# Reshaping a nanobody interface against a DUF35 protein

The target was a DUF35 domain-containing protein from Pseudomonadota: MSNDQAPKDYRESLIHLEYQYTAGSATTTFLNQVKEGRLVGQACPKCQAVYVPPRGSCPRDGIATTIEVPLTDKGCIESFTVVHIPIPGNPIVPPYVCAMVRLDKANISFLHLIQGVEIDNIRIGMRIQAVWKPKEEWTHSLENIKWFAPIDEPDIDVSTLRFQAS

The starting binder was a nanobody (VHH): QVQLVESGGGLVQAGGSLRLSCAASGYTDGINIWGWFRQAPGKEREGVAAMIISFGLTLYADSVKGRFTISRDKGKNTVYLQMDSLKPEDTATYYCAAIVRGKDGSLTLQWGQGTQVTVSS

The site spanned three target strand segments, E78 to V83, C98 to M100 and F110 to H112, bordered by P53, the I85 to G89 loop, and helical L142 and E143. The binder laid CDR1 and CDR3 against the strands, CDR2 toward the helix, and its framework against I85. Numbering is sequential along each chain and follows no antibody scheme.

All structures and effects here came from computational prediction, and real binding may differ.

## Round 1: F55S

Serine replaced F55 in the binder's CDR2, whose ring had rested against target P53, F110 and L142. Predicted affinity fell sharply. The variant could not be placed reliably, probably because serine was too small and polar to cover that hydrophobic patch.

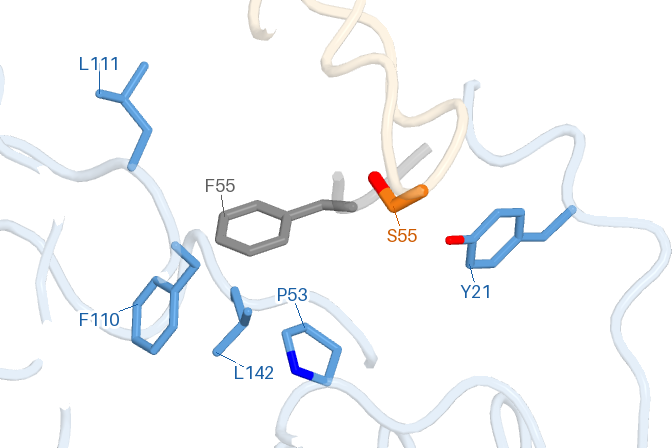
F55S overlaid on the earlier pose near target P53, F110 and L142, with the old side chain gray, the new one orange and target residues blue. Here and below, any dashes link polar atoms that lie close in one sampled model; the description keeps to bonds found in a majority of the models.

## Round 2: L59R

Binder L59, also in CDR2, had only grazed target I87, P88 and E143. With arginine there, predicted affinity rose greatly, and this design became the current lead. R59 formed a salt bridge with target E143, while binder A50 gained contact with target P88. Turning an underused position into a charge pair likely explained the gain.

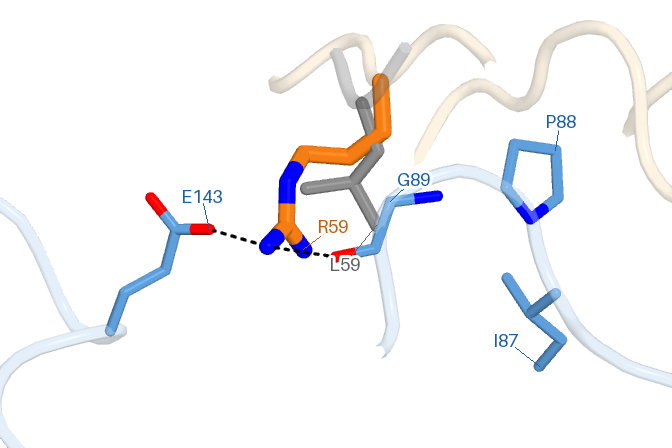
L59R beside target I87, P88, G89 and E143.

## Round 3: I99S/L107F/L109F

Three CDR3 residues changed together. L107 had nestled among target S79, F80, T81, A99, M100 and L111, whereas I99 and L109 made only glancing contacts. Predicted affinity fell steeply, and no dependable complex emerged. A rigid ring may have fitted poorly at 107, but no single substitution could be blamed.

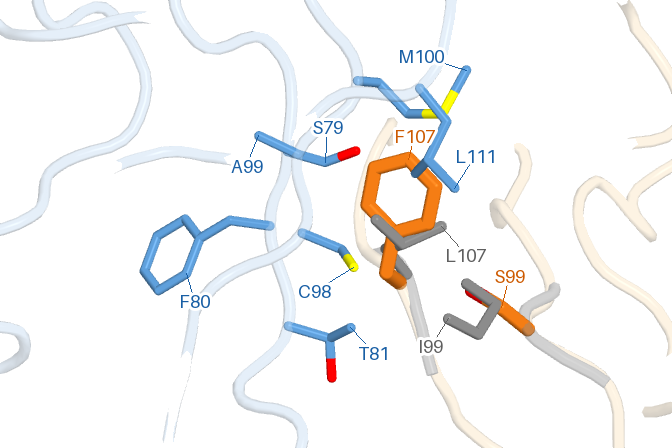
L107F and I99S overlaid on the earlier pose, with target S79 to T81, C98 to M100 and L111.

## Round 4: R59Q/R101L/L107S

This round replaced binder R59 and R101, the salt-bridge partners of target E143 and E78 respectively, along with L107 on the strands. The fall in predicted affinity was large, leaving the binding mode unresolved. Losing two charge pairs and a hydrophobic anchor at once was presumably too much.

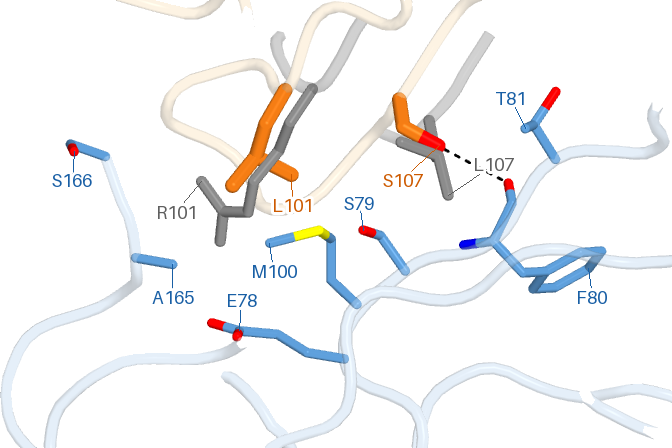
L107S and R101L near target E78 to T81 and M100.

## Round 5: R101Y

Tyrosine replaced CDR3's R101, which had paired with target E78 and touched M100 and Q164, but also lay near the target's positive R162. Predicted affinity rose markedly, so R101Y joined L59R in the current lead. Y101 hydrogen-bonded to E78 and lay against E78, S79 and M100. It probably kept a polar link while adding ring packing and relieving charge repulsion.

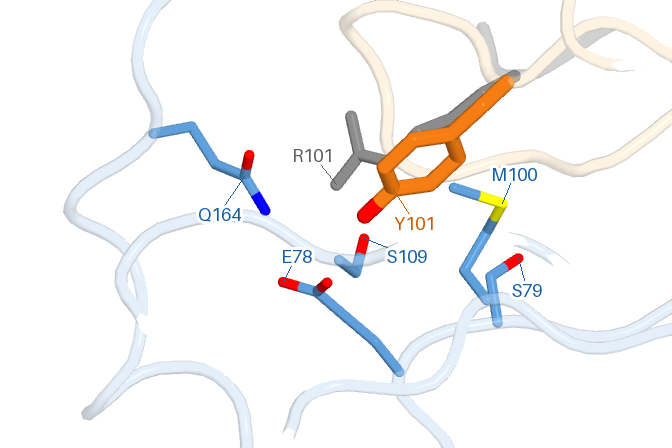
R101Y with target E78, S79, M100 and Q164.

## Round 6: A50M/S54Y/F55L

Three CDR2 residues changed: A50 had touched target P88, S54 had skimmed P53, F110, L111 and L142, and F55 had by now settled against H112, L142 and E143. Predicted affinity fell a long way. M50 kept P88, and Y54 reached P53 and hydrogen-bonded to the target's L111 backbone, but L55 held only L142. Lost aromatic coverage was one plausible cause among several.

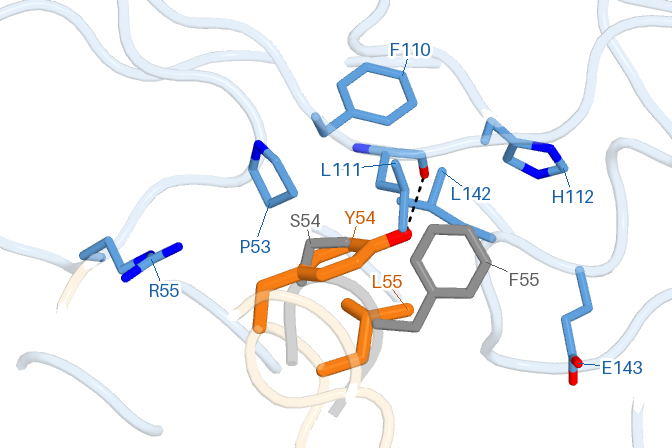
S54Y and F55L near target P53, L111, H112, L142 and E143.

## Round 7: F55W

Binder F55, lying against target H112, L142 and E143, was enlarged to tryptophan. Predicted affinity held about level, and the current lead kept phenylalanine. W55 preserved those contacts and hydrogen-bonded to the backbone of target L111, though binder I99 lost touch with that residue. Either aromatic ring seemed adequate.

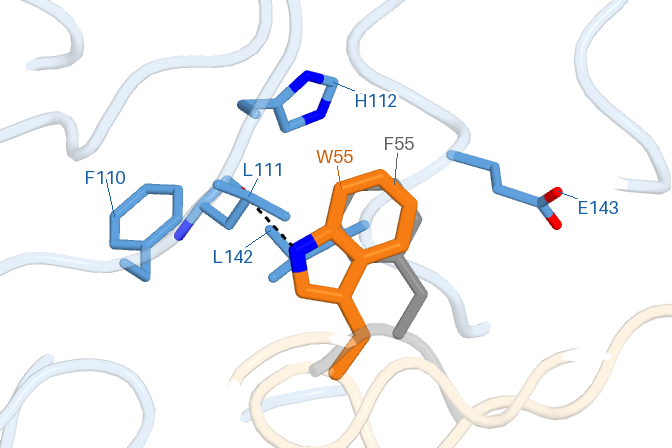
F55W against target F110 to H112, L142 and E143.

## Round 8: S54D

Aspartate replaced binder S54, which had only brushed target P53, F110, L111 and L142. Predicted affinity fell heavily. D54 made a salt bridge with target R55, but binder F55 traded target H112 for P53, and binder R59 lost target G89. Those shifts, or the cost of stripping water from a carboxylate, may have outweighed the new pair.

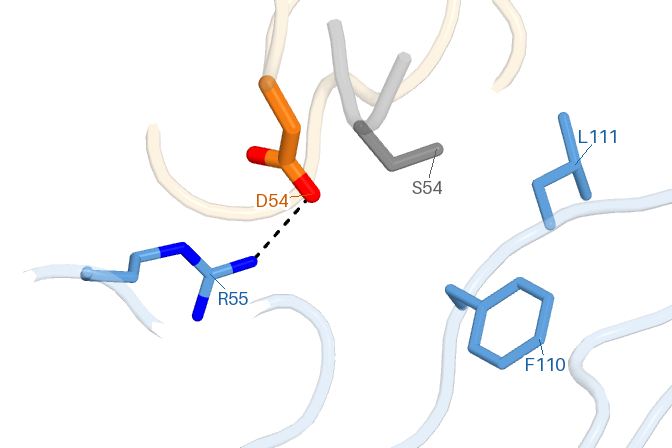
S54D with target R55, F110 and L111.

## Round 9: R59L

Binder R59, bridging to target E143 and touching P88 and G89, reverted to leucine. A large fall in predicted affinity followed. The binder shifted, and L59 scarcely reached target I87 and P88, suggesting that the salt bridge helped hold the orientation.

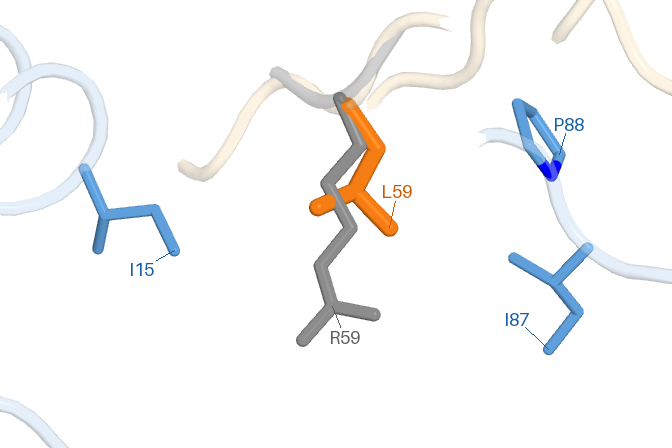
R59L near target I15, I87 and P88, with the old binder overlaid on the new pose.

## Round 10: L107R

Arginine replaced binder L107, which had packed across all three strand segments and made backbone hydrogen bonds to target S79 and T81. Predicted affinity fell drastically, with no trustworthy placement of the binder. This largely nonpolar patch probably could not accommodate a long, charged side chain.

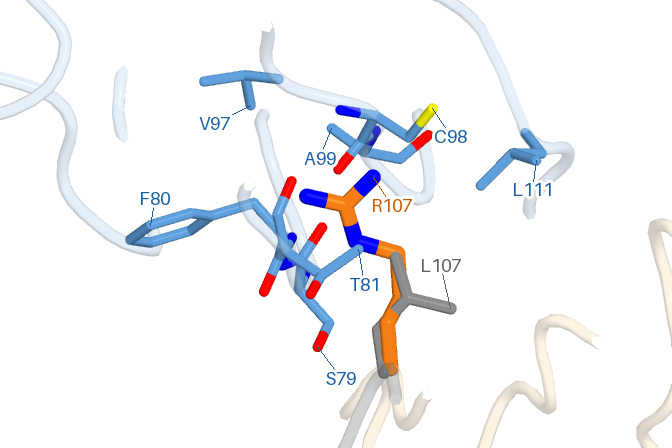
L107R overlaid on the earlier pose, among target S79 to T81, V97 to A99 and L111.

## Round 11: N32F/S54W/L107W

Aromatics replaced CDR1's N32, which had touched target M100 and L111, the loosely engaged S54, and L107 on the strands. Predicted affinity fell far below that of the current lead. F32 kept both contacts, W54 met target P53 and F110, and W107 retained most neighbours but lost the backbone bond to T81. Binder R59 also left target P88 and G89. The combined bulk may have disturbed the fit.

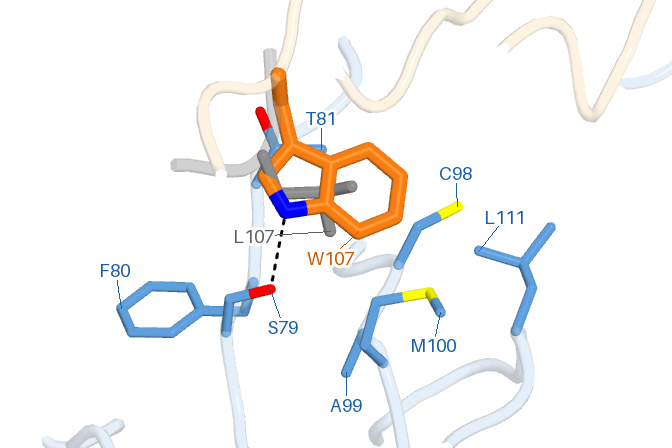
L107W among target S79 to T81, C98 to M100 and L111.

## Round 12: N32L

Binder N32, against target M100 and L111, was changed alone to leucine. Predicted affinity fell sharply. L32 touched the same pair, while binder I99 lost target L111 and binder Y101 lost its packing against E78 and S79. The cost appeared to arise indirectly, in CDR3.

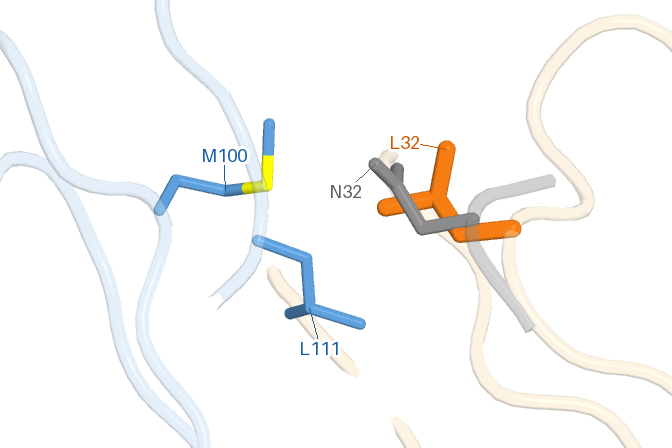
N32L beside target M100 and L111.

## Round 13: N32V

The same asparagine, next to target M100 and L111, became valine. Again the fall in predicted affinity was large. V32 kept both contacts, but the binder moved, taking its F55 off target H112 and its R59 off P88 and G89. Position 32 seemed to prefer some polarity despite its greasy neighbours, although the contacts did not show why.

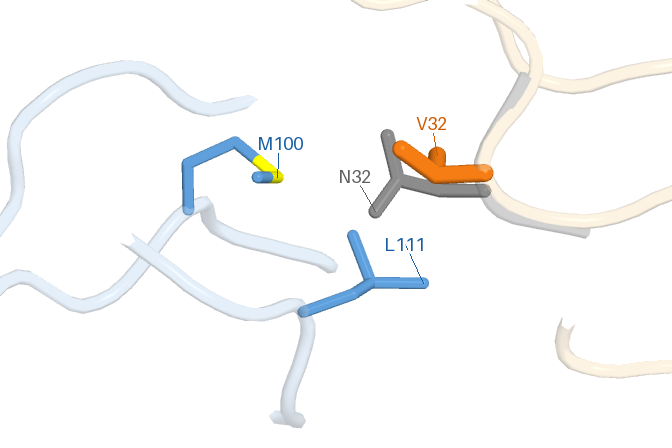
N32V beside target M100 and L111.

## Round 14: Y101K

Lysine replaced binder Y101, which had hydrogen-bonded to target E78 and also covered S79 and M100. Predicted affinity fell, though less severely. K101 formed a salt bridge with E78, hydrogen-bonded to target S109 and kept M100. The ring's broader packing was apparently worth more than a charge pair.

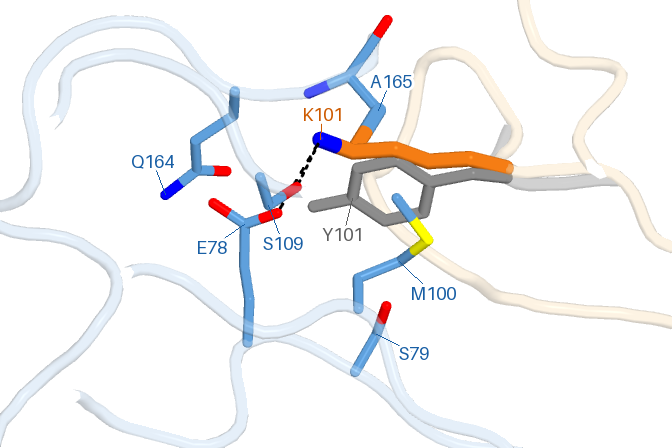
Y101K with target E78, S79, M100 and S109.

## Round 15: S54Y

Binder S54, at the fringe of target P53, F110, L111 and L142, became tyrosine on its own. Predicted affinity was essentially unchanged, so serine stayed. Y54 lay against target P53 and P54 and hydrogen-bonded to T27 and the P54 backbone, but packing lost elsewhere, at H112, E143 and E78, may have cancelled the benefit. This suggested that the loss in round 6 involved A50M or F55L.

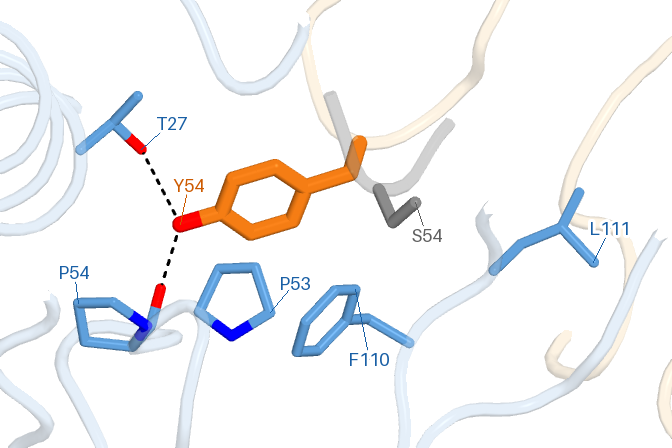
S54Y near target T27, P53 and P54.

## Round 16: I99T

Threonine replaced CDR3's I99, which had leaned on target L111. Predicted affinity fell steeply, and the complex became uncertain. A smaller, polar residue may have left a gap at the interface or weakened support for CDR3.

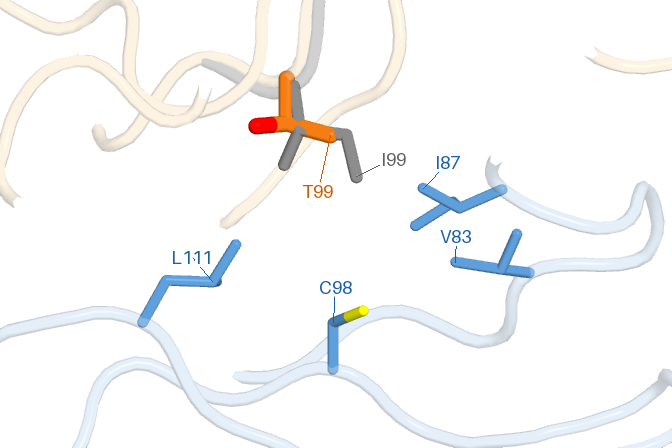
I99T overlaid on the earlier pose, near target V83, I87, C98 and L111.

## Round 17: N32H/I33L/I99Y

Binder N32, I33 and I99 had all touched target L111, with N32 also meeting M100. With all three replaced, predicted affinity rose, and the variant became the current lead. H32 kept both contacts, L33 added target I87, and Y99 traded L111 for T81, I87 and C98. Better filling between the strands and the loop was a likely reason, though the credit belonged to the set.

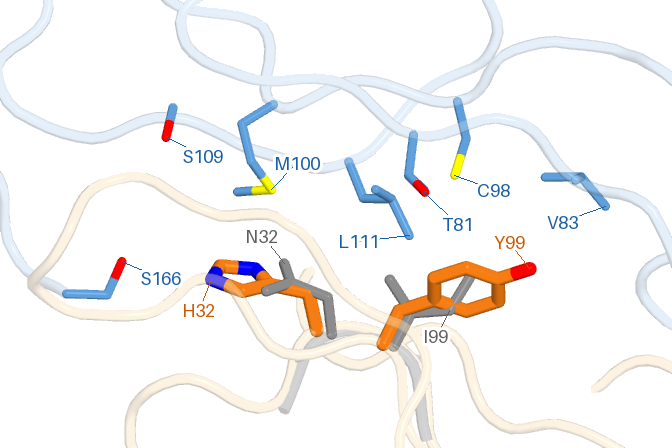
I99Y and N32H with target T81, C98, M100 and L111.

## Round 18: H32L/S54E/R59L

Binder H32 had touched target M100 and L111, S54 had grazed P53, F110 and L111, and R59 had paired with E143. When all three changed, predicted affinity fell greatly. L32 kept its neighbours and E54 met P53, but the salt bridge vanished, the binder shifted, and its L107 lost the backbone bond to target S79. Each substitution echoed an earlier loss, so all may have contributed.

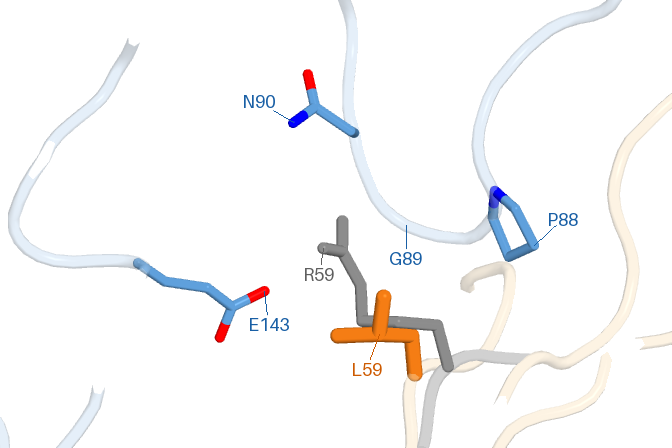
R59L near target P88, G89, N90 and E143.

## The final design: N32H/I33L/L59R/I99Y/R101Y

The best design came from round 17, with a confidently modelled interface and predicted affinity far above the start: QVQLVESGGGLVQAGGSLRLSCAASGYTDGIHLWGWFRQAPGKEREGVAAMIISFGLTRYADSVKGRFTISRDKGKNTVYLQMDSLKPEDTATYYCAAYVYGKDGSLTLQWGQGTQVTVSS

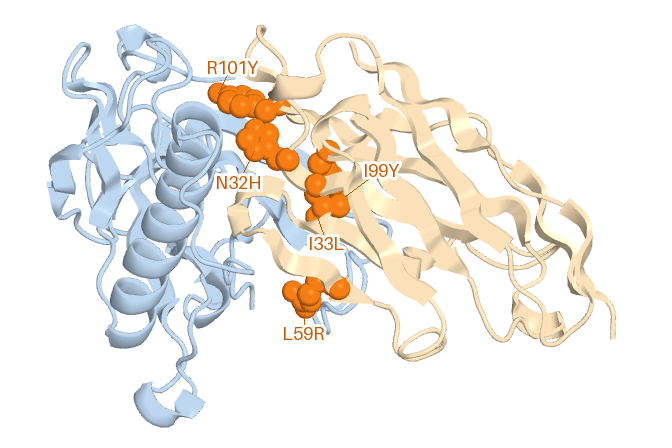
The final complex, target pale blue and binder pale orange, with side chains changed from the start as orange spheres.

## What this target wants

The predictions favored a hydrophobic centre with polar anchors at its edges. Binder L107 sat on the strands, with backbone hydrogen bonds from it and G105 to target S79. Binder position 59 did best with arginine facing target E143, 101 with tyrosine over target E78 and M100, and 55 with an aromatic ring against target H112 and L142. Binder H32, L33 and Y99 were favored as a group, while framework F37, R45 and W111 covered target I85.

The predictions argued against small polar residues at binder positions 55 and 99, leucine or valine at 32, an acid at 54, and arginine at 107. Aromatics at 107 also fared poorly, though only tested in combinations. Extra hydrogen bonds or salt bridges were not enough to raise predicted affinity, so each is best weighed against the packing lost elsewhere.